# Shaping a minibinder against 4-hydroxybenzoyl-CoA thioesterase

The target is 4-hydroxybenzoyl-CoA thioesterase, an enzyme that hydrolyzes a thioester of coenzyme A. The site considered here consists mainly of loops and the strands beside them.

Target sequence: MNNINHCCITIDYTPSFHDTDAMGVVWHGNYLKFFEKAREALFRKFNYGYKEMVDSGYVWPIVDAKIKYTAPALAEQTLEIFAKLEEYEHRIKISYLIKDKKTGKKATSGYTTQVAVSATNQEMSFVTPDIFLKCFGIIK

Starting binder, a helical miniprotein of 84 residues: GAYSREEALAAFSAENREQLRRQLPILIARLVERRGGTPESAFENNVDEIRAFGREYLAYLRDASGVSAEAFLALARVFLREAQ

A model of the two together, with the target as the first chain:
Amino acid sequence: MNNINHCCITIDYTPSFHDTDAMGVVWHGNYLKFFEKAREALFRKFNYGYKEMVDSGYVWPIVDAKIKYTAPALAEQTLEIFAKLEEYEHRIKISYLIKDKKTGKKATSGYTTQVAVSATNQEMSFVTPDIFLKCFGIIK
Amino acid sequence: GAYSREEALAAFSAENREQLRRQLPILIARLVERRGGTPESAFENNVDEIRAFGREYLAYLRDASGVSAEAFLALARVFLREAQ
């Protein structure tokens, strides 16, 4: 069974004034930083955080991203940020869902796609390296 | 296909040919592990998947603008035969 339903995480984040624009709503570009926070937590949960990535000899540039804005978010509005691994064979696709923690109302959703690139020779991998798959429990 | 060995090679830059030569055995070994068969049968029995991957991957390669997924398949076949 190729079961990756558990390859997900939810984190909380409360935007500060520094995350907002002049109108007091979260600036649209900061949602990529919110995605990044959840993605970093997801990778850390599976023992493939920053140190493990460096040790593996791969970097993981983002090559595609999509954000859909459904409702604005405000400073001091605690958000739940859900990140889930969706695709892993050739690309790493992670989906994101951001909700108001108190009401459950969707604020933003989207995805990022990353590829493995060798830190040594800068070559983009056709397949996701075994070290990632092992960390996430997809292969032994 | 429509591509001779020389046409398949010429469709790609030297850098992209070398990348395909290094990466194709890894892709095929992964297919054999999951789907069974020989390297050749794993390629030919999964050609639609490989074509779809090739189309997507070509969009990210440097100097691959305008290279078709069929040229990718043709070059992959050249390198697969060389490895036999």

Every structure and effect on binding described here is computed, not measured. Each candidate is made from the best design so far, called the template, and compared with it. Mutations are always in the binder.

## The binder's second and third helices

What does Leu20→Ile + Glu56→Asp, in helices 2 and 3 respectively, do to the starting design?

Prediction: The candidate is far more likely to bind, by the model, and becomes the template. Ile20 rests against target Phe126, as leucine did. Glu56 only grazed target Arg91, whereas the shorter Asp56 forms a salt bridge with it and also meets target Val63. Binder Gln19 and Arg30 lose hydrogen bonds to the target backbone. The new contacts at position 56 are a plausible source of the gain, but neither mutation is tested alone.

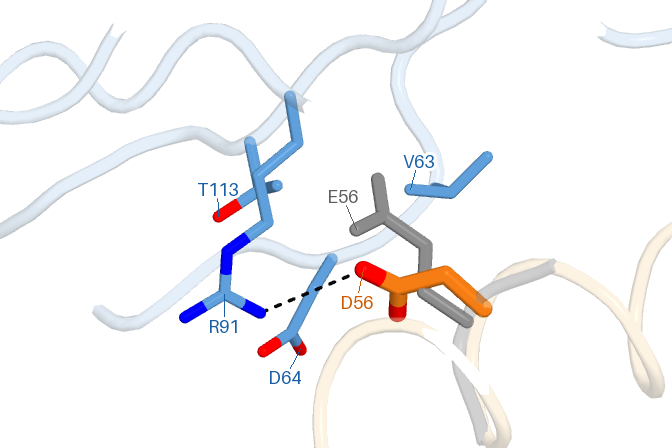
Glu56→Asp near target Val63 and Arg91, with the old binder laid onto the new pose, the old side chain gray, the new one orange and target residues blue. Each close-up shows one of several predicted models, with close polar atoms joined by dashes; the description keeps to bonds found in a majority of the models.

How does Gln23→Thr, in helix 2, compare with this template?

Prediction: Binding becomes far less likely in the model. Gln23 hydrogen-bonds to target Glu123 and to the backbone of Met124 and Phe126, while lying against Ser125 and Phe126. With threonine, the binder cannot be placed reliably. Threonine is also polar, but probably too short to reach the same partners.

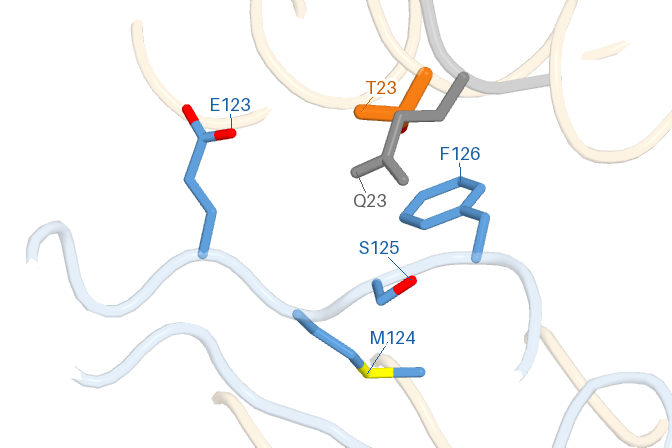
Gln23→Thr beside the target loop from Glu123 to Phe126.

What follows from Arg30→Ile, farther along helix 2?

Prediction: The model finds this candidate less likely to bind. Isoleucine keeps the contact with target Val127 but cannot replace arginine's salt bridge to target Asp130. Binder Gln19 regains its hydrogen bond to the backbone of target Met124, which apparently does not make up for the polar interaction lost at position 30.

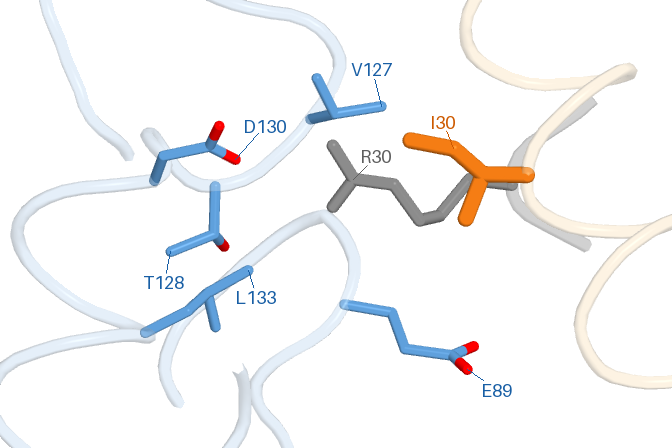
Arg30→Ile with target Val127, Thr128 and Asp130.

Does Ile20→Val + Arg22→Lys, both in helix 2, alter the outlook?

Prediction: The modelled likelihood of binding is about the same, and the template stays. Valine still touches target Phe126, and lysine preserves the salt bridge to target Glu123, although binder Gln23 loses its hydrogen bond to that glutamate. Each mutation conserves the chemistry of its position, which may explain the tolerance.

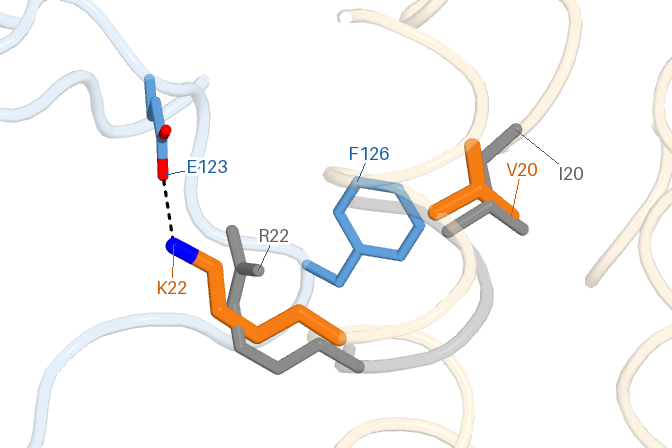
Ile20→Val + Arg22→Lys with target Glu123 and Phe126.

What is the effect of Phe53→Ile in helix 3?

Prediction: By the model, binding is far more likely, and Ile53 is carried forward. Phenylalanine touched target His90, Met124 and Phe126; isoleucine keeps His90 and Phe126. Farther along the helix, binder Asp56, Ala59 and Tyr60 gain contacts with target Val115, Val63 and Pro61, respectively. The smaller side chain may let helix 3 settle closer, outweighing losses on helix 2, where Gln23 gives up its bond to the target's Met124 backbone and Leu27 parts from target His90.

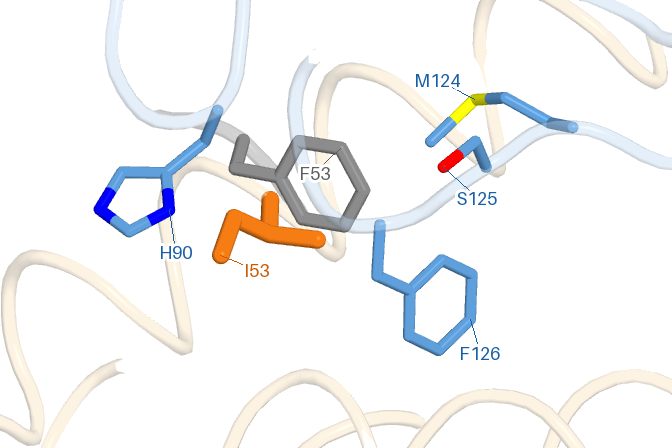
Phe53→Ile among target His90, Met124 and Phe126.

## Around the target's His90, Phe126 and Val127

How does the new template respond to Glu49→Tyr in helix 3?

Prediction: It becomes less likely to bind, according to the model. Glu49 sits near the like charge of target Glu89, but hydrogen-bonds to target His90. Tyrosine touches both and removes the repulsion, yet loses the hydrogen bond. Binder Asp56 and Ala59 also lose their contacts with target Val115 and Val63. These losses seem to outweigh the bonds that binder Gln23 and Arg30 gain to the target backbone.

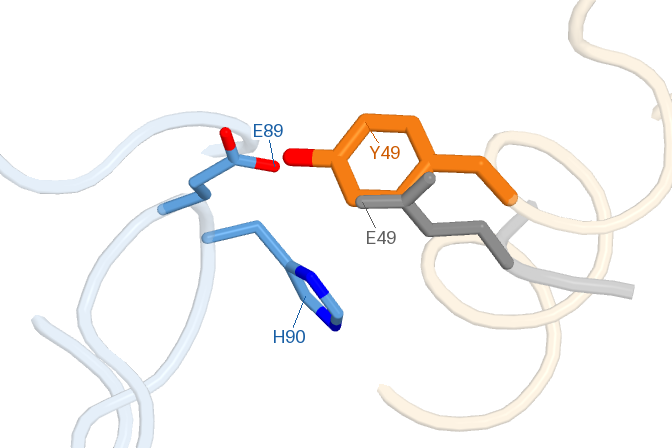
Glu49→Tyr next to target Glu89 and His90.

What happens with Phe72→Ile, in helix 4?

Prediction: The model sees essentially no change in the chance of binding, so Phe72 stays. Phenylalanine touches target Phe126, while isoleucine has no lasting contact with the target. Binder Leu27 regains its contact with target His90. The ring at position 72 appears dispensable, perhaps because other binder residues already cover target Phe126.

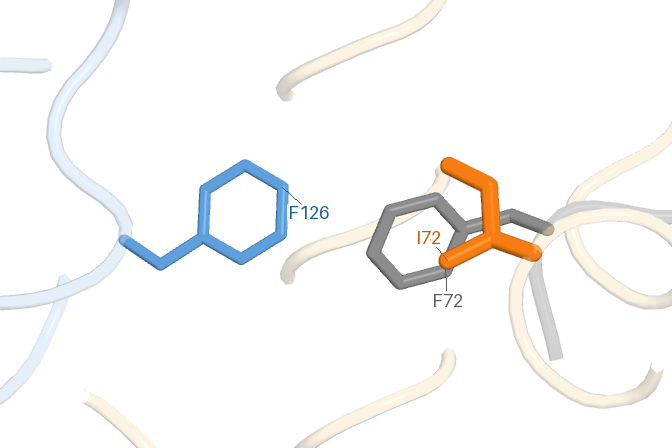
Phe72→Ile with target Phe126.

Where does Arg30→Gln leave the design?

Prediction: This candidate is more likely to bind, by the model, and becomes the template. Glutamine gives up the salt bridge to target Asp130 and keeps the Val127 contact, as isoleucine did, but it also lies against target His90 and hydrogen-bonds to it. Binder Gln23 and Leu27 gain contacts with target Met124 and His90, respectively. The comparison suggests that position 30 benefits from a polar partner, and that His90 serves better than Asp130.

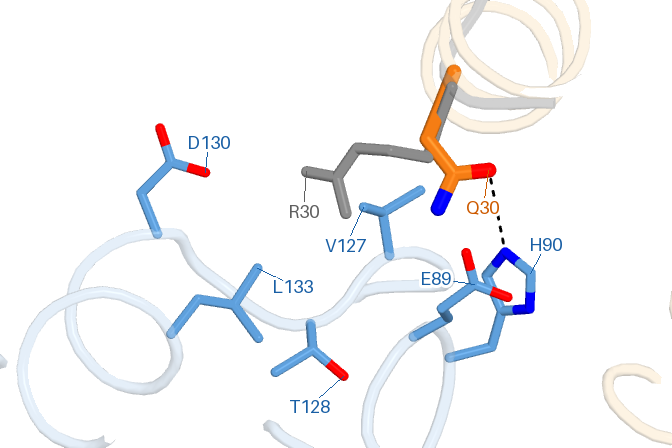
Arg30→Gln with target His90, Val127 and Asp130.

What comes of Ile20→Tyr, which puts an aromatic ring on helix 2?

Prediction: The computed likelihood of binding falls. Tyrosine meets target Phe126 just as isoleucine does, and no other contact changes, so the contacts do not explain the result.

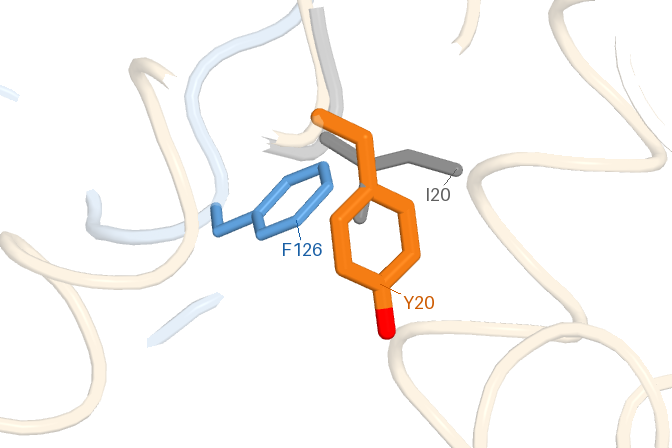
Ile20→Tyr beside target Phe126.

How does Gln30→Trp fare?

Prediction: The model rates it far less likely to bind. Tryptophan touches target Glu89 as well as His90 and Val127, but lacks glutamine's hydrogen bond to His90. Binder Gln23 loses contact with target Met124 and Ser125, and binder Ile26 with target Val127. The bulky ring may push helix 2 away from this loop.

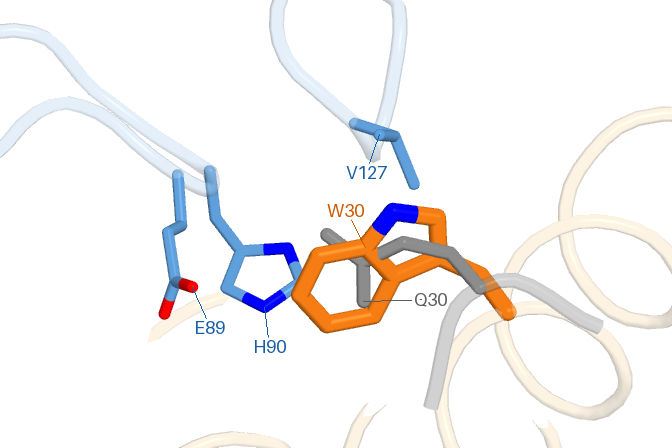
Gln30→Trp among target Glu89, His90 and Val127.

What about Ile26→Trp, one turn earlier in the same helix?

Prediction: Binding is much less likely, by the model. Either side chain touches target Val127, but the surrounding contacts shift. Binder Gln23 loses its hydrogen bond to target Glu123 and its packing against Glu123 and Met124, gaining a bond to the Met124 backbone instead. Binder Arg34 comes to lie against target Glu89. Accommodating the large ring probably disturbs how helix 2 sits.

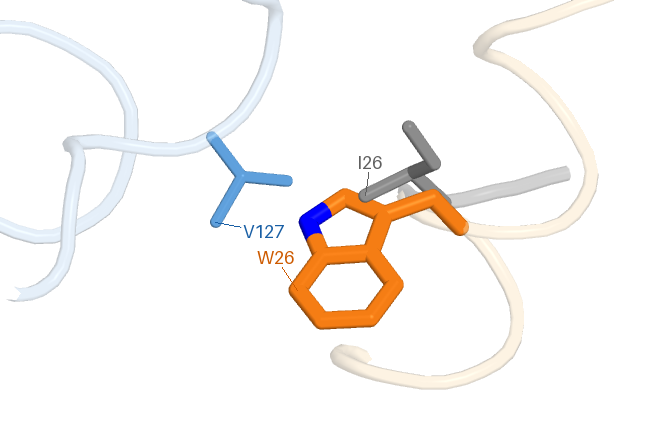
Ile26→Trp next to target Val127.

What results from Ile26→Trp + Ile53→Trp, spanning helices 2 and 3?

Prediction: This candidate is far less likely to bind than the template, in the model's estimate. Trp26 only brushes target Val127. Trp53 keeps the contact with target His90 and adds a hydrogen bond to it, but loses target Phe126. Binder Gln23 and Arg34 shift as they did with Trp26 alone. Since that mutation already causes a large drop, the effect of Trp53 cannot be separated out.

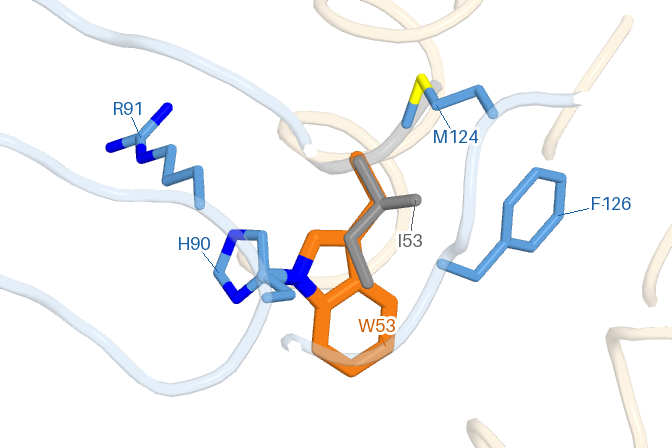
Ile53→Trp with target His90, Arg91, Met124 and Phe126.

How does Gln30→Met, a nonpolar side chain of similar length, compare?

Prediction: It makes binding less likely in the model. Methionine retains target Val127 but neither touches nor hydrogen-bonds to target His90. Binder Leu27 also loses His90, and binder Asp56 no longer lies against target Arg91. With size roughly matched, the result points to the amide as the useful part of Gln30.

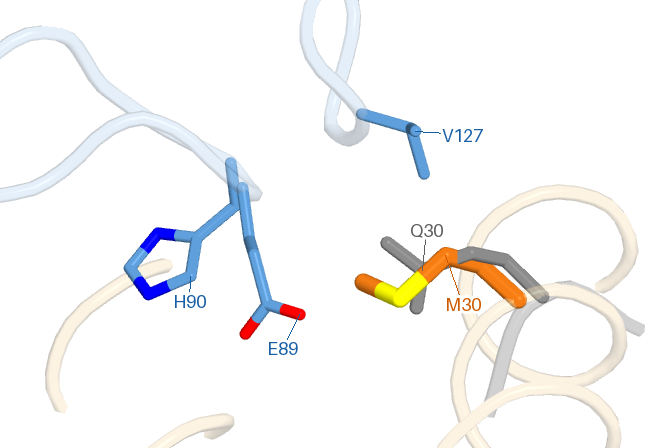
Gln30→Met near target Glu89, His90 and Val127.

What does Ile26→Thr + Glu49→Asp do?

Prediction: The pair lowers the modelled chance of binding. Thr26 scarcely reaches target Val127. In this template Glu49 hydrogen-bonds to target His90 and forms a salt bridge with target Arg91; the shorter Asp49 does neither and merely skims His90. Binder Gln23 rearranges as it did with Trp26. Lost reach at either position could be responsible.

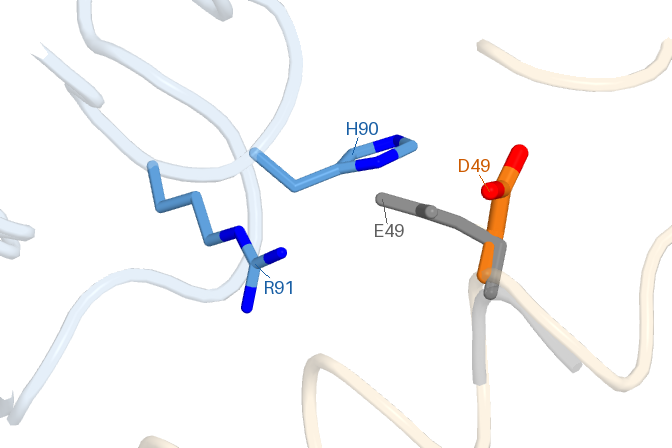
Glu49→Asp beside target His90 and Arg91.

## The target's strands and the loop around Met124

What is the outcome of Asp56→Tyr in helix 3?

Prediction: The candidate is about as likely to bind as the template, by the model, and Asp56 is retained. Tyrosine loses the salt bridge to target Arg91 and the Val115 contact, but still touches Val63 and Arg91 and adds target Asp64 and Thr113. Binder Arg34 loses its salt bridge to target Glu89, and binder Ala59 its contact with Val63. Broader packing may compensate, so a charge at position 56 does not appear essential.

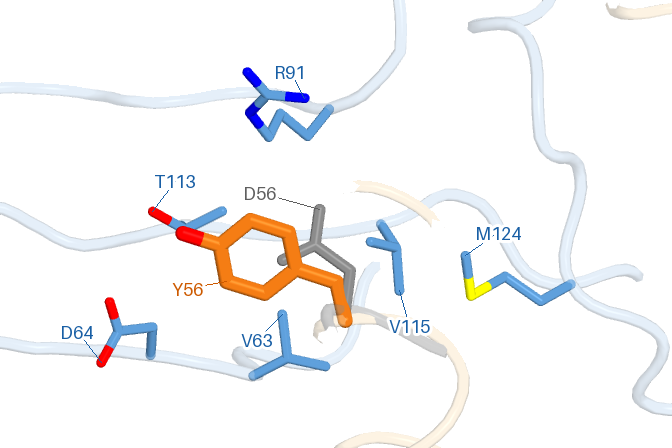
Asp56→Tyr with target Val63, Asp64, Arg91, Thr113 and Val115.

How does Gln23→Val + Phe72→Ile affect the template?

Prediction: The model judges binding far less likely. It finds no dependable arrangement of the complex, so new contacts cannot be read. Valine cannot make Gln23's hydrogen bonds to target Glu123 and the Phe126 backbone. Because Phe72→Ile alone was neutral in an earlier template, and Gln23→Thr also left the binder without a reliable position, Val23 is the likelier cause.

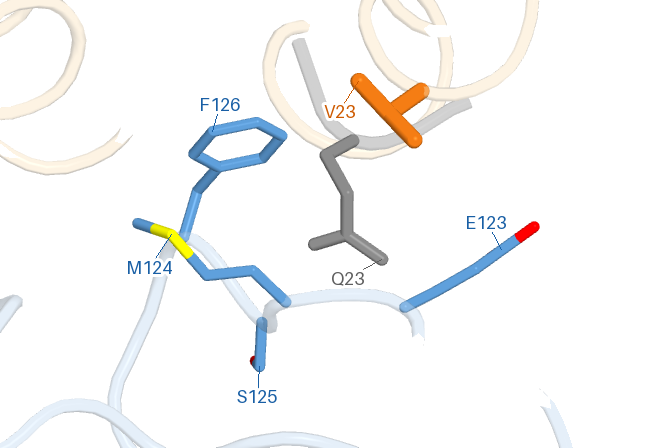
Gln23→Val beside target Glu123, Met124, Ser125 and Phe126.

What changes with Tyr60→His in helix 3?

Prediction: Binding becomes far less likely, by the model. Histidine keeps the contacts with target Val117 and Met124 and the hydrogen bond to the Gln122 backbone, but loses target Pro61. Binder Gln23 and Gln30 lose packing against target Met124 and His90, respectively, and binder Asp56 trades packing against target Arg91 for Met124. The smaller, more polar ring may fill this hydrophobic patch poorly and loosen both helices.

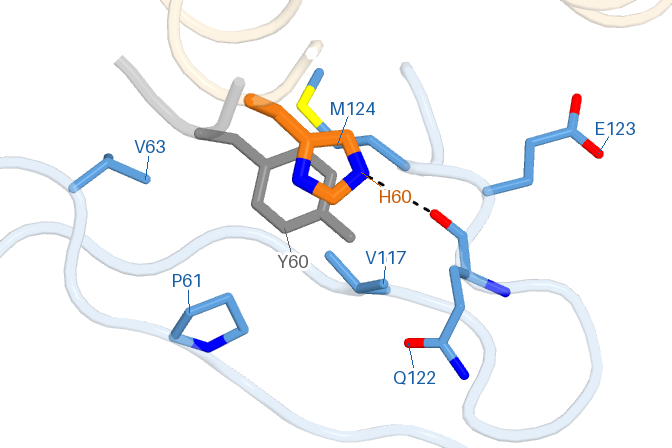
Tyr60→His among target Pro61, Val117, Gln122 and Met124.

## The whole interface

The best design overall carries Leu20→Ile + Arg30→Gln + Phe53→Ile + Glu56→Asp. By the model it is far more likely to bind than the starting design, and its interface is predicted with confidence.

Final sequence: GAYSREEALAAFSAENREQIRRQLPILIAQLVERRGGTPESAFENNVDEIRAIGRDYLAYLRDASGVSAEAFLALARVFLREAQ

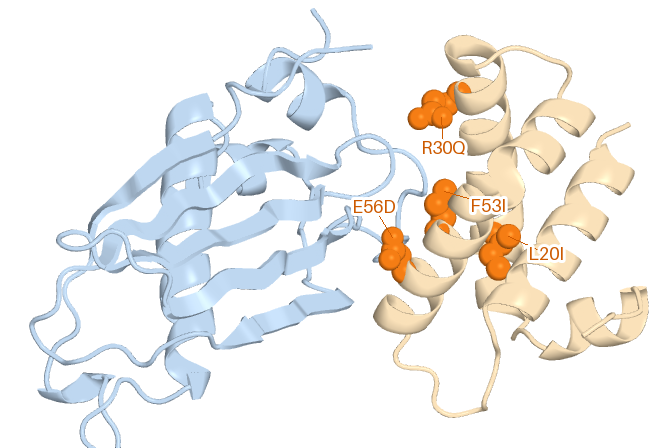
The final complex, with the target pale blue, the binder pale orange and the side chains that differ from the start as orange spheres.

On binder helix 2, the predictions favor glutamine at position 23, hydrogen-bonding to the target loop from Glu123 to Phe126, and glutamine at 30, bonding to target His90. Around them they favor modest aliphatic side chains at 20, 26 and 27 against target Phe126 and Val127. Positive charges at 22, 34 and 35 meet target Glu123 and Glu89, though the need for them is untested.

On helix 3, the predictions favor glutamate at 49, reaching target His90 and Arg91, and isoleucine over phenylalanine at 53. Position 56 can be aspartate or tyrosine, both of which engage target Val63 and Arg91. At 60, tyrosine is preferred against target Pro61, Val117 and Met124. Position 72 in helix 4 appears to matter little.

The predictions argue against short, branched side chains at binder position 23, tryptophan at 26 or 30, nonpolar replacements at 30, tyrosine at 20 or 49, and histidine at 60. In the model, this target rewards side chains that reach their own partners while letting the rest of each helix stay seated.